Shaping a minibinder against a viral winged helix-turn-helix repressor

Near the end of the target's chain sits a phenylalanine whose ring, in our starting model, touched all three helices of the binder. The target was a viral winged helix-turn-helix transcription repressor, and its partner was an 83-residue minibinder.

The target sequence: MSNNELQLTDLEQQVLEAFCELYCDFVINKGDPVPRRHIKGRCNLSNYKILKALKSLREKGLVKLVREYYEGDLEEEAFMMIGYRPTDKLEATELYKTIEKEVEKEIKEHFKLQ

The starting binder: MSIEELIKRLKKIKEKFKKLKEYLKEKKHEEGFNASMEISSDIRELEKILNKIEEDDPRFLKLESGLGKVKNSFRQFLYNYLK

Structure prediction before any mutation:
Amino acid sequence: MSNNELQLTDLEQQVLEAFCELYCDFVINKGDPVPRRHIKGRCNLSNYKILKALKSLREKGLVKLVREYYEGDLEEEAFMMIGYRPTDKLEATELYKTIEKEVEKEIKEHFKLQ
Amino acid sequence: MSIEELIKRLKKIKEKFKKLKEYLKEKKHEEGFNASMEISSDIRELEKILNKIEEDDPRFLKLESGLGKVKNSFRQFLYNYLK
């Protein structure tokens, strides 16, 4: 993997990979920003360590924290989603492209099993 | 980019979603996968455009809401299909 290219700590690498896997899975991620709680479900790390890694990844320009408003299924329901999206810098990396292809391959295999 | 063009993009996504359902009903799995990837890409691209708009024009807010509904329906459909 290209973690040496990005100068990432082991902690940052684990969090970033979990984030990329979650974001690139268009079946599970409904096009939403990835909230920290979803990253925690995929990493065996404390909330503190995940937040510290995400802060560092933001400072490195790899992820961005966003607040996005969505309507629910009912017309008057609104919901604010707080979470992370990749930056253009991250999307251009070999790390992101590799994970994207791996996730797409897994999804394609699921379609074949139906 | 004009709001009329963004509306056309949303309509195109809806038409691709209808085609996706037809492909999968006919068990055309490769076509279904390819259509799913196109729809996902089209949604993400339209989201990026809408997120850059800083105007408080109600037409953009309504379009963002419509995209959100299509996005939710698409991914609920895929989740249930691949479950």

That ring was the target's Phe111, and its Phe26 offered a second hydrophobic patch. A script chose the mutations, applying each set to the best design so far, which I'll call the current lead. Every structure and change in binding I describe was computed, and none was measured.

We began with serine 36 to threonine and methionine 37 to phenylalanine, in the binder's second helix. The serine grazed the target's Phe26 and Phe111, while the methionine lay against its Phe26 and Glu104. Following these mutations, the binder was predicted to bind less tightly. No reliable pose emerged, so crowding by the bulkier side chains is only a guess.

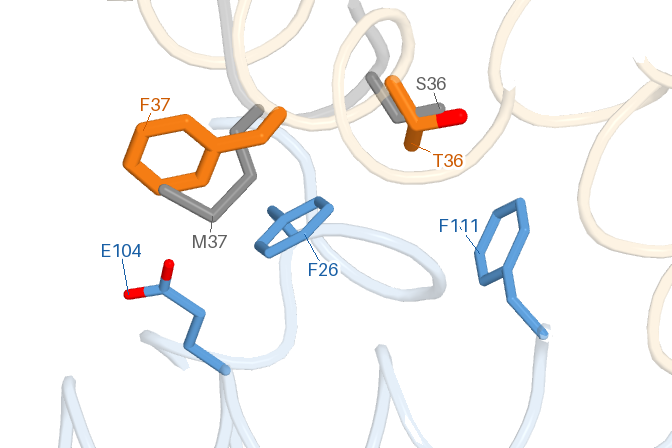
Serine 36 to threonine and methionine 37 to phenylalanine, with old side chains gray, new ones orange, and target Phe26, Glu104 and Phe111 blue. Each close-up shows one of several predicted models, with close polar atoms joined by dashes; some don't hold up in repeat predictions, and the text doesn't count them.

The second step paired glutamate 30 to glutamine with leucine 78 to serine. The glutamate, in helix two, brushed target Lys108; the leucine, in helix three, rested on target Phe26 and Val27. The computed verdict was a badly impaired binder. The complex could not be placed with confidence, but a small polar serine would plausibly cover that greasy patch poorly.

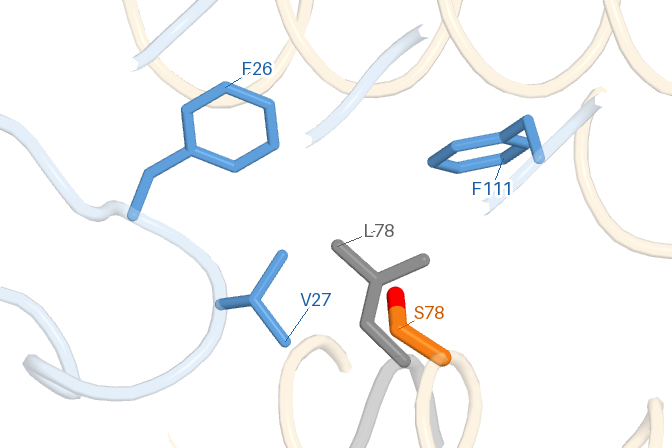
Leucine 78 to serine, laid onto the earlier pose, near target Phe26, Val27 and Phe111.

Next came asparagine 51 to arginine, in helix two, and glutamate 64 to glycine, in helix three. The asparagine just reached target Glu68, and the glutamate had no lasting contact. Predicted binding improved, and both mutations entered the current lead. The arginine lay against target Arg85, while the glycine made no steady contact. Arginines can stack their flat ends despite sharing a charge, which may have helped, though neither mutation was tested alone.

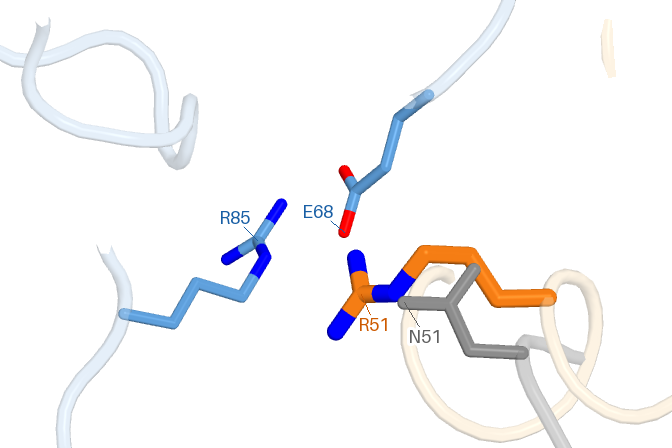
Asparagine 51 to arginine, with target Glu68 and Arg85.

Step four changed phenylalanine 33 to valine, serine 40 to threonine and glutamate 47 to aspartate, all in helix two. The phenylalanine nestled among target Glu104, Ile107, Lys108 and Phe111, the serine met target Phe26, and the glutamate sat near the target's like-charged Asp32. Binding was expected to fall far below the current lead's. The threonine kept its contact and the aspartate formed a salt bridge with target Arg85, but the valine reached only Lys108 and Phe111 of the ring's four partners. Losing that packing probably outweighed the new bridge.

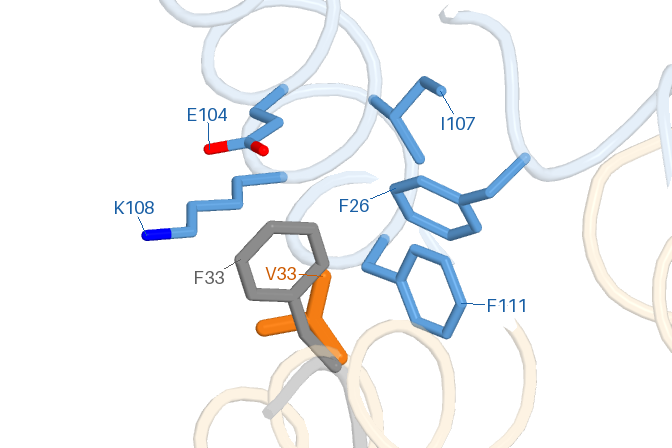
Phenylalanine 33 to valine, with target Glu104, Ile107, Lys108 and Phe111.

Step five tried phenylalanine 33 to methionine, at that same site, with leucine 82 to isoleucine. The leucine, ending helix three, touched target Val27, His110, Phe111 and Gln114. Modelled binding deteriorated sharply, leaving no trustworthy pose. Both replacements were hydrophobic, which suggests that shape mattered at one or both positions.

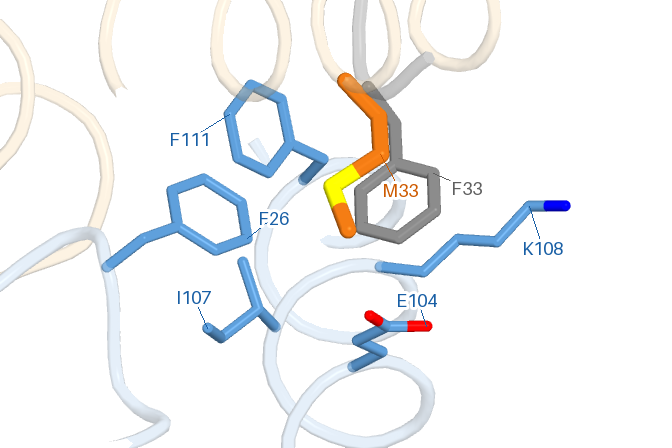
Phenylalanine 33 to methionine, near target Ile107, Lys108 and Phe111.

Then came tyrosine 23 to isoleucine, serine 40 to asparagine and arginine 75 to threonine. The tyrosine, in helix one, had no steady partner, and the serine touched target Phe26. The arginine, in helix three, hydrogen-bonded to the target backbone at Phe26 and Asn29 and leaned on its Phe26 and Lys30. This binder was predicted to engage more tightly, and all three mutations were kept. The asparagine still met target Phe26, and the threonine retained only target Lys30. Meanwhile, binder Arg44 gained a bond to the target's Asn29 backbone. Perhaps the shorter threonine made room for it, but the credit cannot be divided.

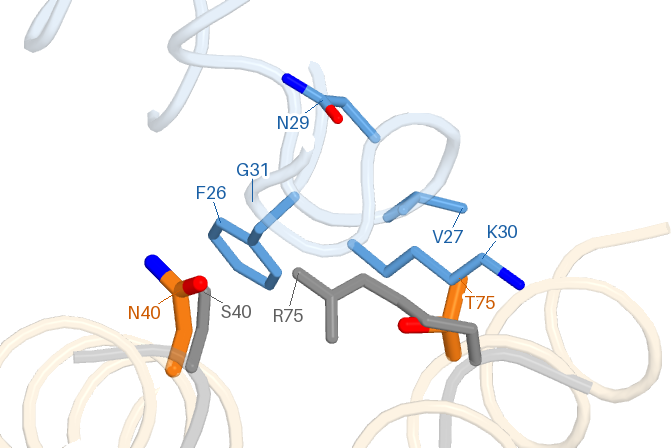
Arginine 75 to threonine and serine 40 to asparagine, with target Phe26, Asn29 and Lys30.

Step seven made serine 36 to glycine and arginine 51 to glutamine, replacing side chains that now rested on target Phe26 and Arg85, respectively. Afterwards, the binder was predicted to hold far less tightly. Both contacts became marginal, and binder Arg44 lost its bond to target Asn29. Thinner packing is a likely cause, and glycine can also loosen a helix.

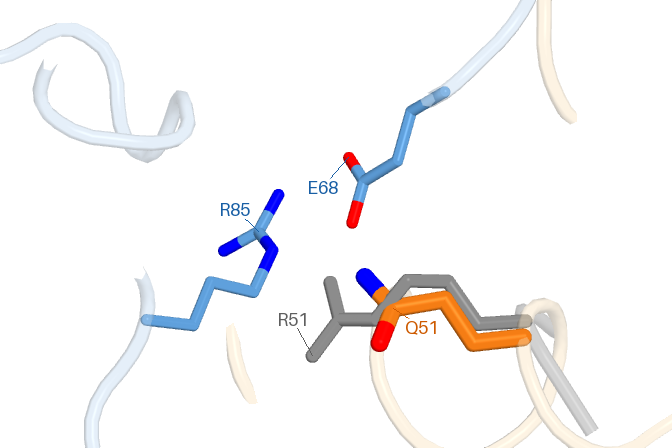
Arginine 51 to glutamine, with target Glu68 and Arg85.

Step eight combined phenylalanine 33 to tyrosine, methionine 37 to lysine and threonine 75 to alanine. On the target, the ring occupied its site beside Phe111, the methionine touched Phe26 and Glu104, and the threonine touched Lys30. The computed verdict was an impaired binder. Yet the tyrosine hydrogen-bonded to the backbone of target Glu104, the lysine formed a salt bridge with that glutamate, and the alanine kept the threonine's contact. These contacts do not explain the loss.

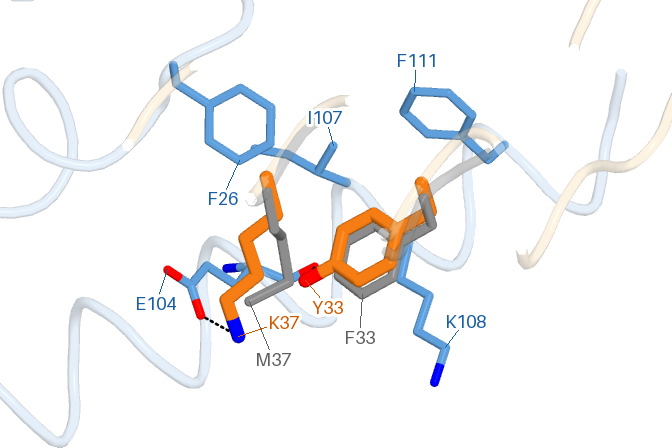
Phenylalanine 33 to tyrosine and methionine 37 to lysine, with target Phe26, Glu104 and Phe111.

Next were glutamate 30 to glutamine and arginine 44 to methionine, both in helix two. By now the glutamate had a salt bridge to target Lys108, and the arginine bonded to the target backbone at Tyr23 and Asn29. Predicted binding deteriorated greatly. All those interactions disappeared, as did the bridge from binder Lys48 to target Glu91. Glutamine lacks the charge and methionine lacks the hydrogen-bond donors, so either could have been costly.

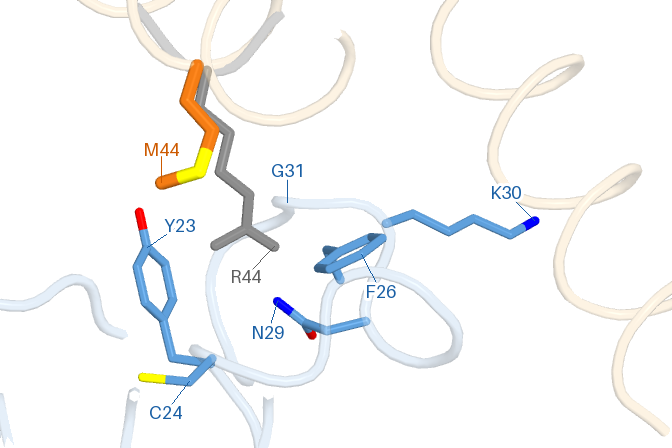
Arginine 44 to methionine, with target Tyr23, Asn29 and Gly31.

Step ten brought arginine 51 to tyrosine, lysine 71 to arginine and threonine 75 to isoleucine. The original arginine lay on target Arg85. In helix three, the lysine and threonine both touched target Lys30, and the lysine also bonded to its backbone and paired with target Asp32. Binding was expected to decrease steeply. The new arginine kept only the salt bridge, the tyrosine missed target Arg85, and binder Arg44 lost both backbone bonds. These losses apparently outweighed the isoleucine's added contact with target Phe26.

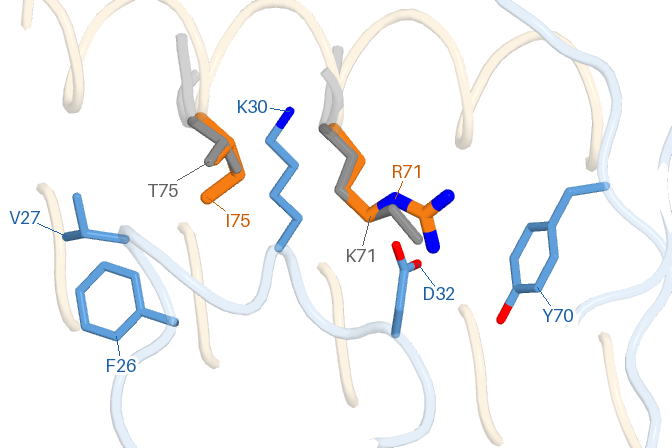
Lysine 71 to arginine and threonine 75 to isoleucine, with target Phe26, Lys30 and Asp32.

Step eleven tried glutamate 30 to lysine and leucine 78 to tyrosine. The glutamate paired with target Lys108, and the leucine covered target Phe26 and Val27. Modelled binding dropped far below the current lead's, with no dependable pose. Repulsion between the two lysines is one plausible reason, and an oversized ring in the leucine's place is another.

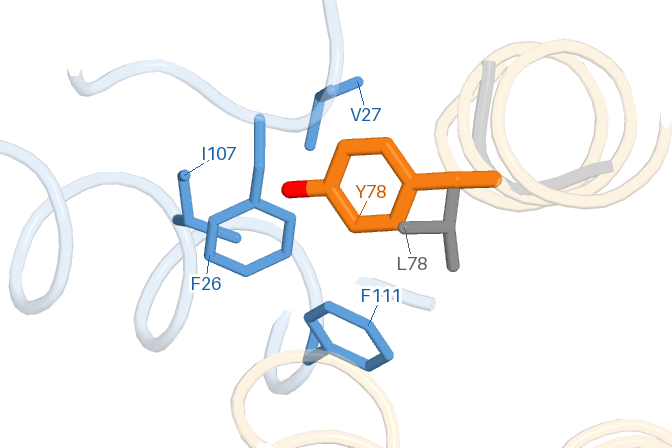
Leucine 78 to tyrosine, laid onto the earlier pose, near target Phe26, Val27 and Phe111.

Then we had methionine 37 to lysine and lysine 83 to glutamine. The methionine lay across target Phe26 and Glu104, while the binder's terminal lysine had no regular partner. This variant was predicted to engage the target more tightly and became the current lead. Binder Lys37 preserved both contacts and added a salt bridge to target Glu104; the glutamine only skimmed target Gln114. Lysine's hydrocarbon stem and charged tip seem the likelier explanation. If so, the trouble in step eight lay with the accompanying mutations or their combination.

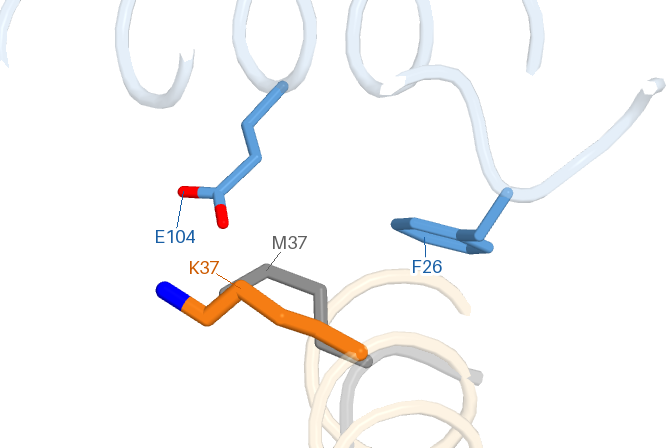
Methionine 37 to lysine, with target Phe26 and Glu104.

Step thirteen made lysine 25 to alanine, in helix one, and glycine 68 to alanine, in helix three. Neither original residue touched the target consistently. Following these mutations, the binder was predicted to bind less tightly. The alanines made no steady contacts either, and although binder His29 slipped off target Lys112, the cause remained unclear.

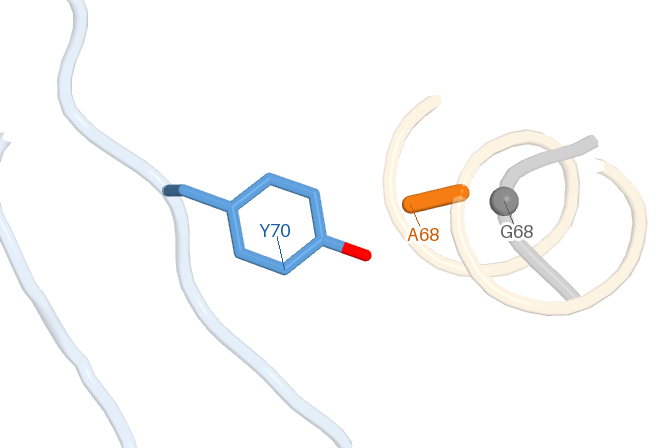
Glycine 68 to alanine, with target Tyr70.

Step fourteen combined lysine 37 to methionine, lysine 48 to valine and threonine 75 to arginine. On the target, the first lysine bridged to Glu104, the second to Asp88 and Glu91, and the threonine touched Lys30. The computed verdict was a much weaker binder. Those salt bridges vanished. The restored arginine bonded to the target's Phe26 backbone, but binder Arg44 lost its own backbone bonds. Lost charge pairing and competition between the arginines may both have contributed.

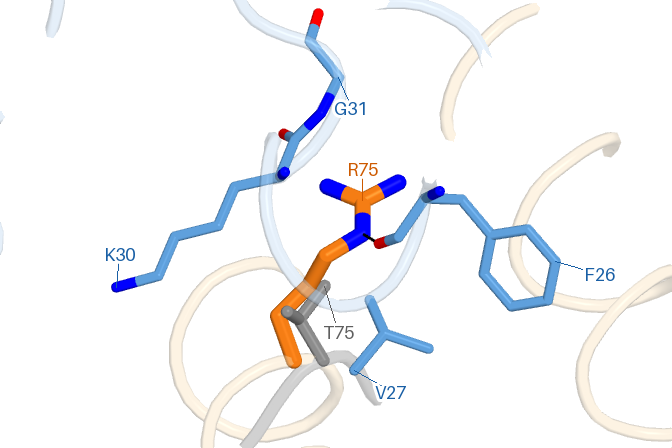
Threonine 75 to arginine, with target Phe26, Val27 and Lys30.

Next came phenylalanine 33 to glutamate and arginine 51 to aspartate, replacing the ring beside target Ile107 and Phe111 and the side chain against target Arg85. Predicted binding worsened severely, and no convincing pose was found. Burying a charge in the ring's largely hydrophobic site would probably be expensive, whatever the aspartate did.

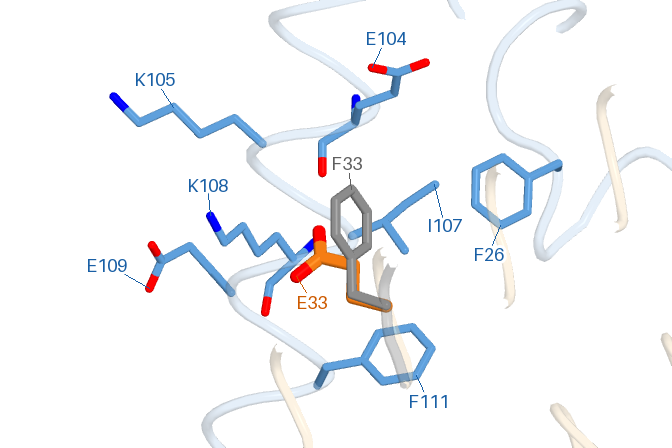
Phenylalanine 33 to glutamate, laid onto the earlier pose, near target Glu104, Ile107 and Phe111.

Step sixteen paired glutamate 30 to proline with phenylalanine 33 to tyrosine. Both old residues touched target Lys108, the glutamate through a salt bridge and the ring from its usual site. Binding was expected to decrease greatly. The tyrosine kept the ring's contacts and again bonded to the target's Glu104 backbone, but the proline had no steady partner. The missing bridge, helix strain from proline or the added hydroxyl could each have been responsible.

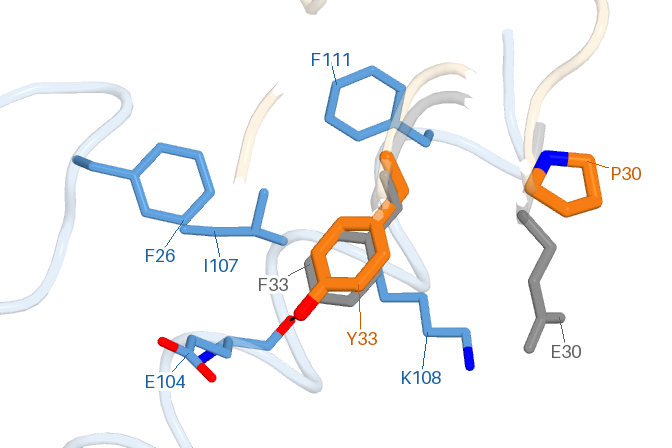
Glutamate 30 to proline and phenylalanine 33 to tyrosine, with target Glu104, Lys108 and Phe111.

Step seventeen changed histidine 29 to lysine and glycine 32 to valine, early in helix two. The histidine touched target Phe111, Lys112 and Gln114 and bonded to the backbone of that phenylalanine, which the glycine only grazed. Modelled binding deteriorated sharply. The lysine made just a backbone bond to target Gln114. The valine gained contact with target Phe111 while binder Leu24 lost it, so the added bulk seemingly could not replace the histidine's fit.

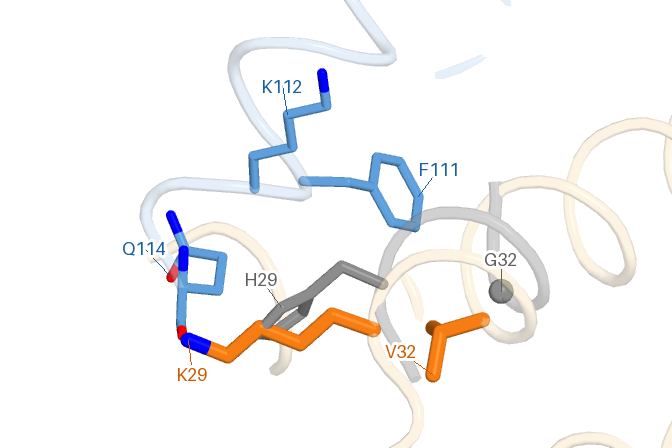
Histidine 29 to lysine and glycine 32 to valine, with target Phe111, Lys112 and Gln114.

Step eighteen brought histidine 29 to arginine, glutamate 30 to methionine and leucine 78 to lysine. Their target partners included Phe111, Lys108 and Phe26, respectively. This binder was predicted to engage far less tightly than the current lead. Without a credible pose, I can only infer that disturbing both aromatic patches and a salt bridge was too much.

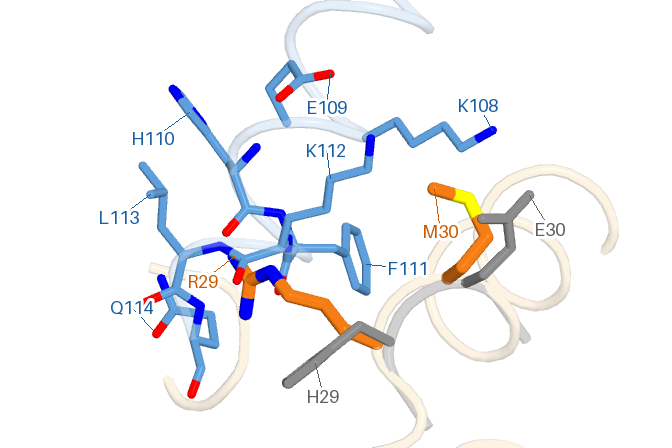
Histidine 29 to arginine and glutamate 30 to methionine, laid onto the earlier pose, near target Lys108, Phe111 and Gln114.

The best design was therefore the one from step twelve, with a confidently modelled interface and predicted binding far better than at the start. It carried tyrosine 23 to isoleucine, methionine 37 to lysine, serine 40 to asparagine, asparagine 51 to arginine, glutamate 64 to glycine, arginine 75 to threonine and lysine 83 to glutamine.

Its sequence: MSIEELIKRLKKIKEKFKKLKEILKEKKHEEGFNASKEINSDIRELEKILRKIEEDDPRFLKLGSGLGKVKNSFTQFLYNYLQ

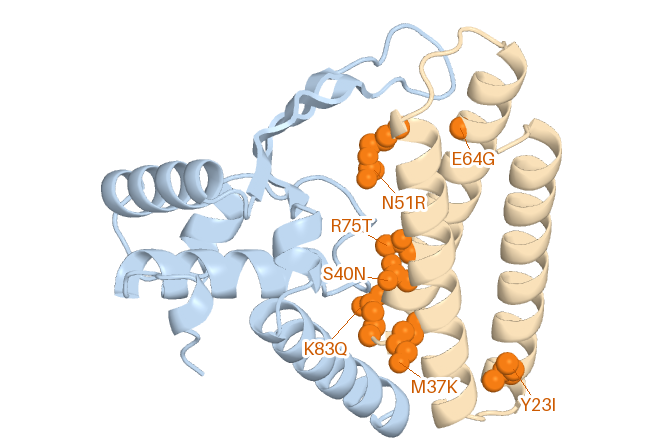
The final complex, with the target pale blue, the binder pale orange and side chains that differ from the start as orange spheres.

So what does this target want? The mutations came in groups, so each preference is an inference. Around target Phe111, the predictions favored a binder with phenylalanine at 33 and histidine at 29, supported by its Leu24, Tyr81 and Leu82. Against target Phe26, they favored leucine at 78, with asparagine accommodated at 40.

Around that core, they favored complementary charges: binder Glu30 for target Lys108, binder Lys37 for target Glu104, binder Lys48 for target Asp88 and Glu91, and binder Lys71 for target Asp32. They also favored a binder arginine at 44 to bond to the target backbone, a compact threonine at 75, and an arginine at 51 against target Arg85, despite the like charge.

They disfavored designs that replaced the binder's Phe33, even with tyrosine, put polar or charged side chains at 78, or gave up those salt bridges and the backbone bonds from position 44. A new contact nearby was no guarantee of making up the loss.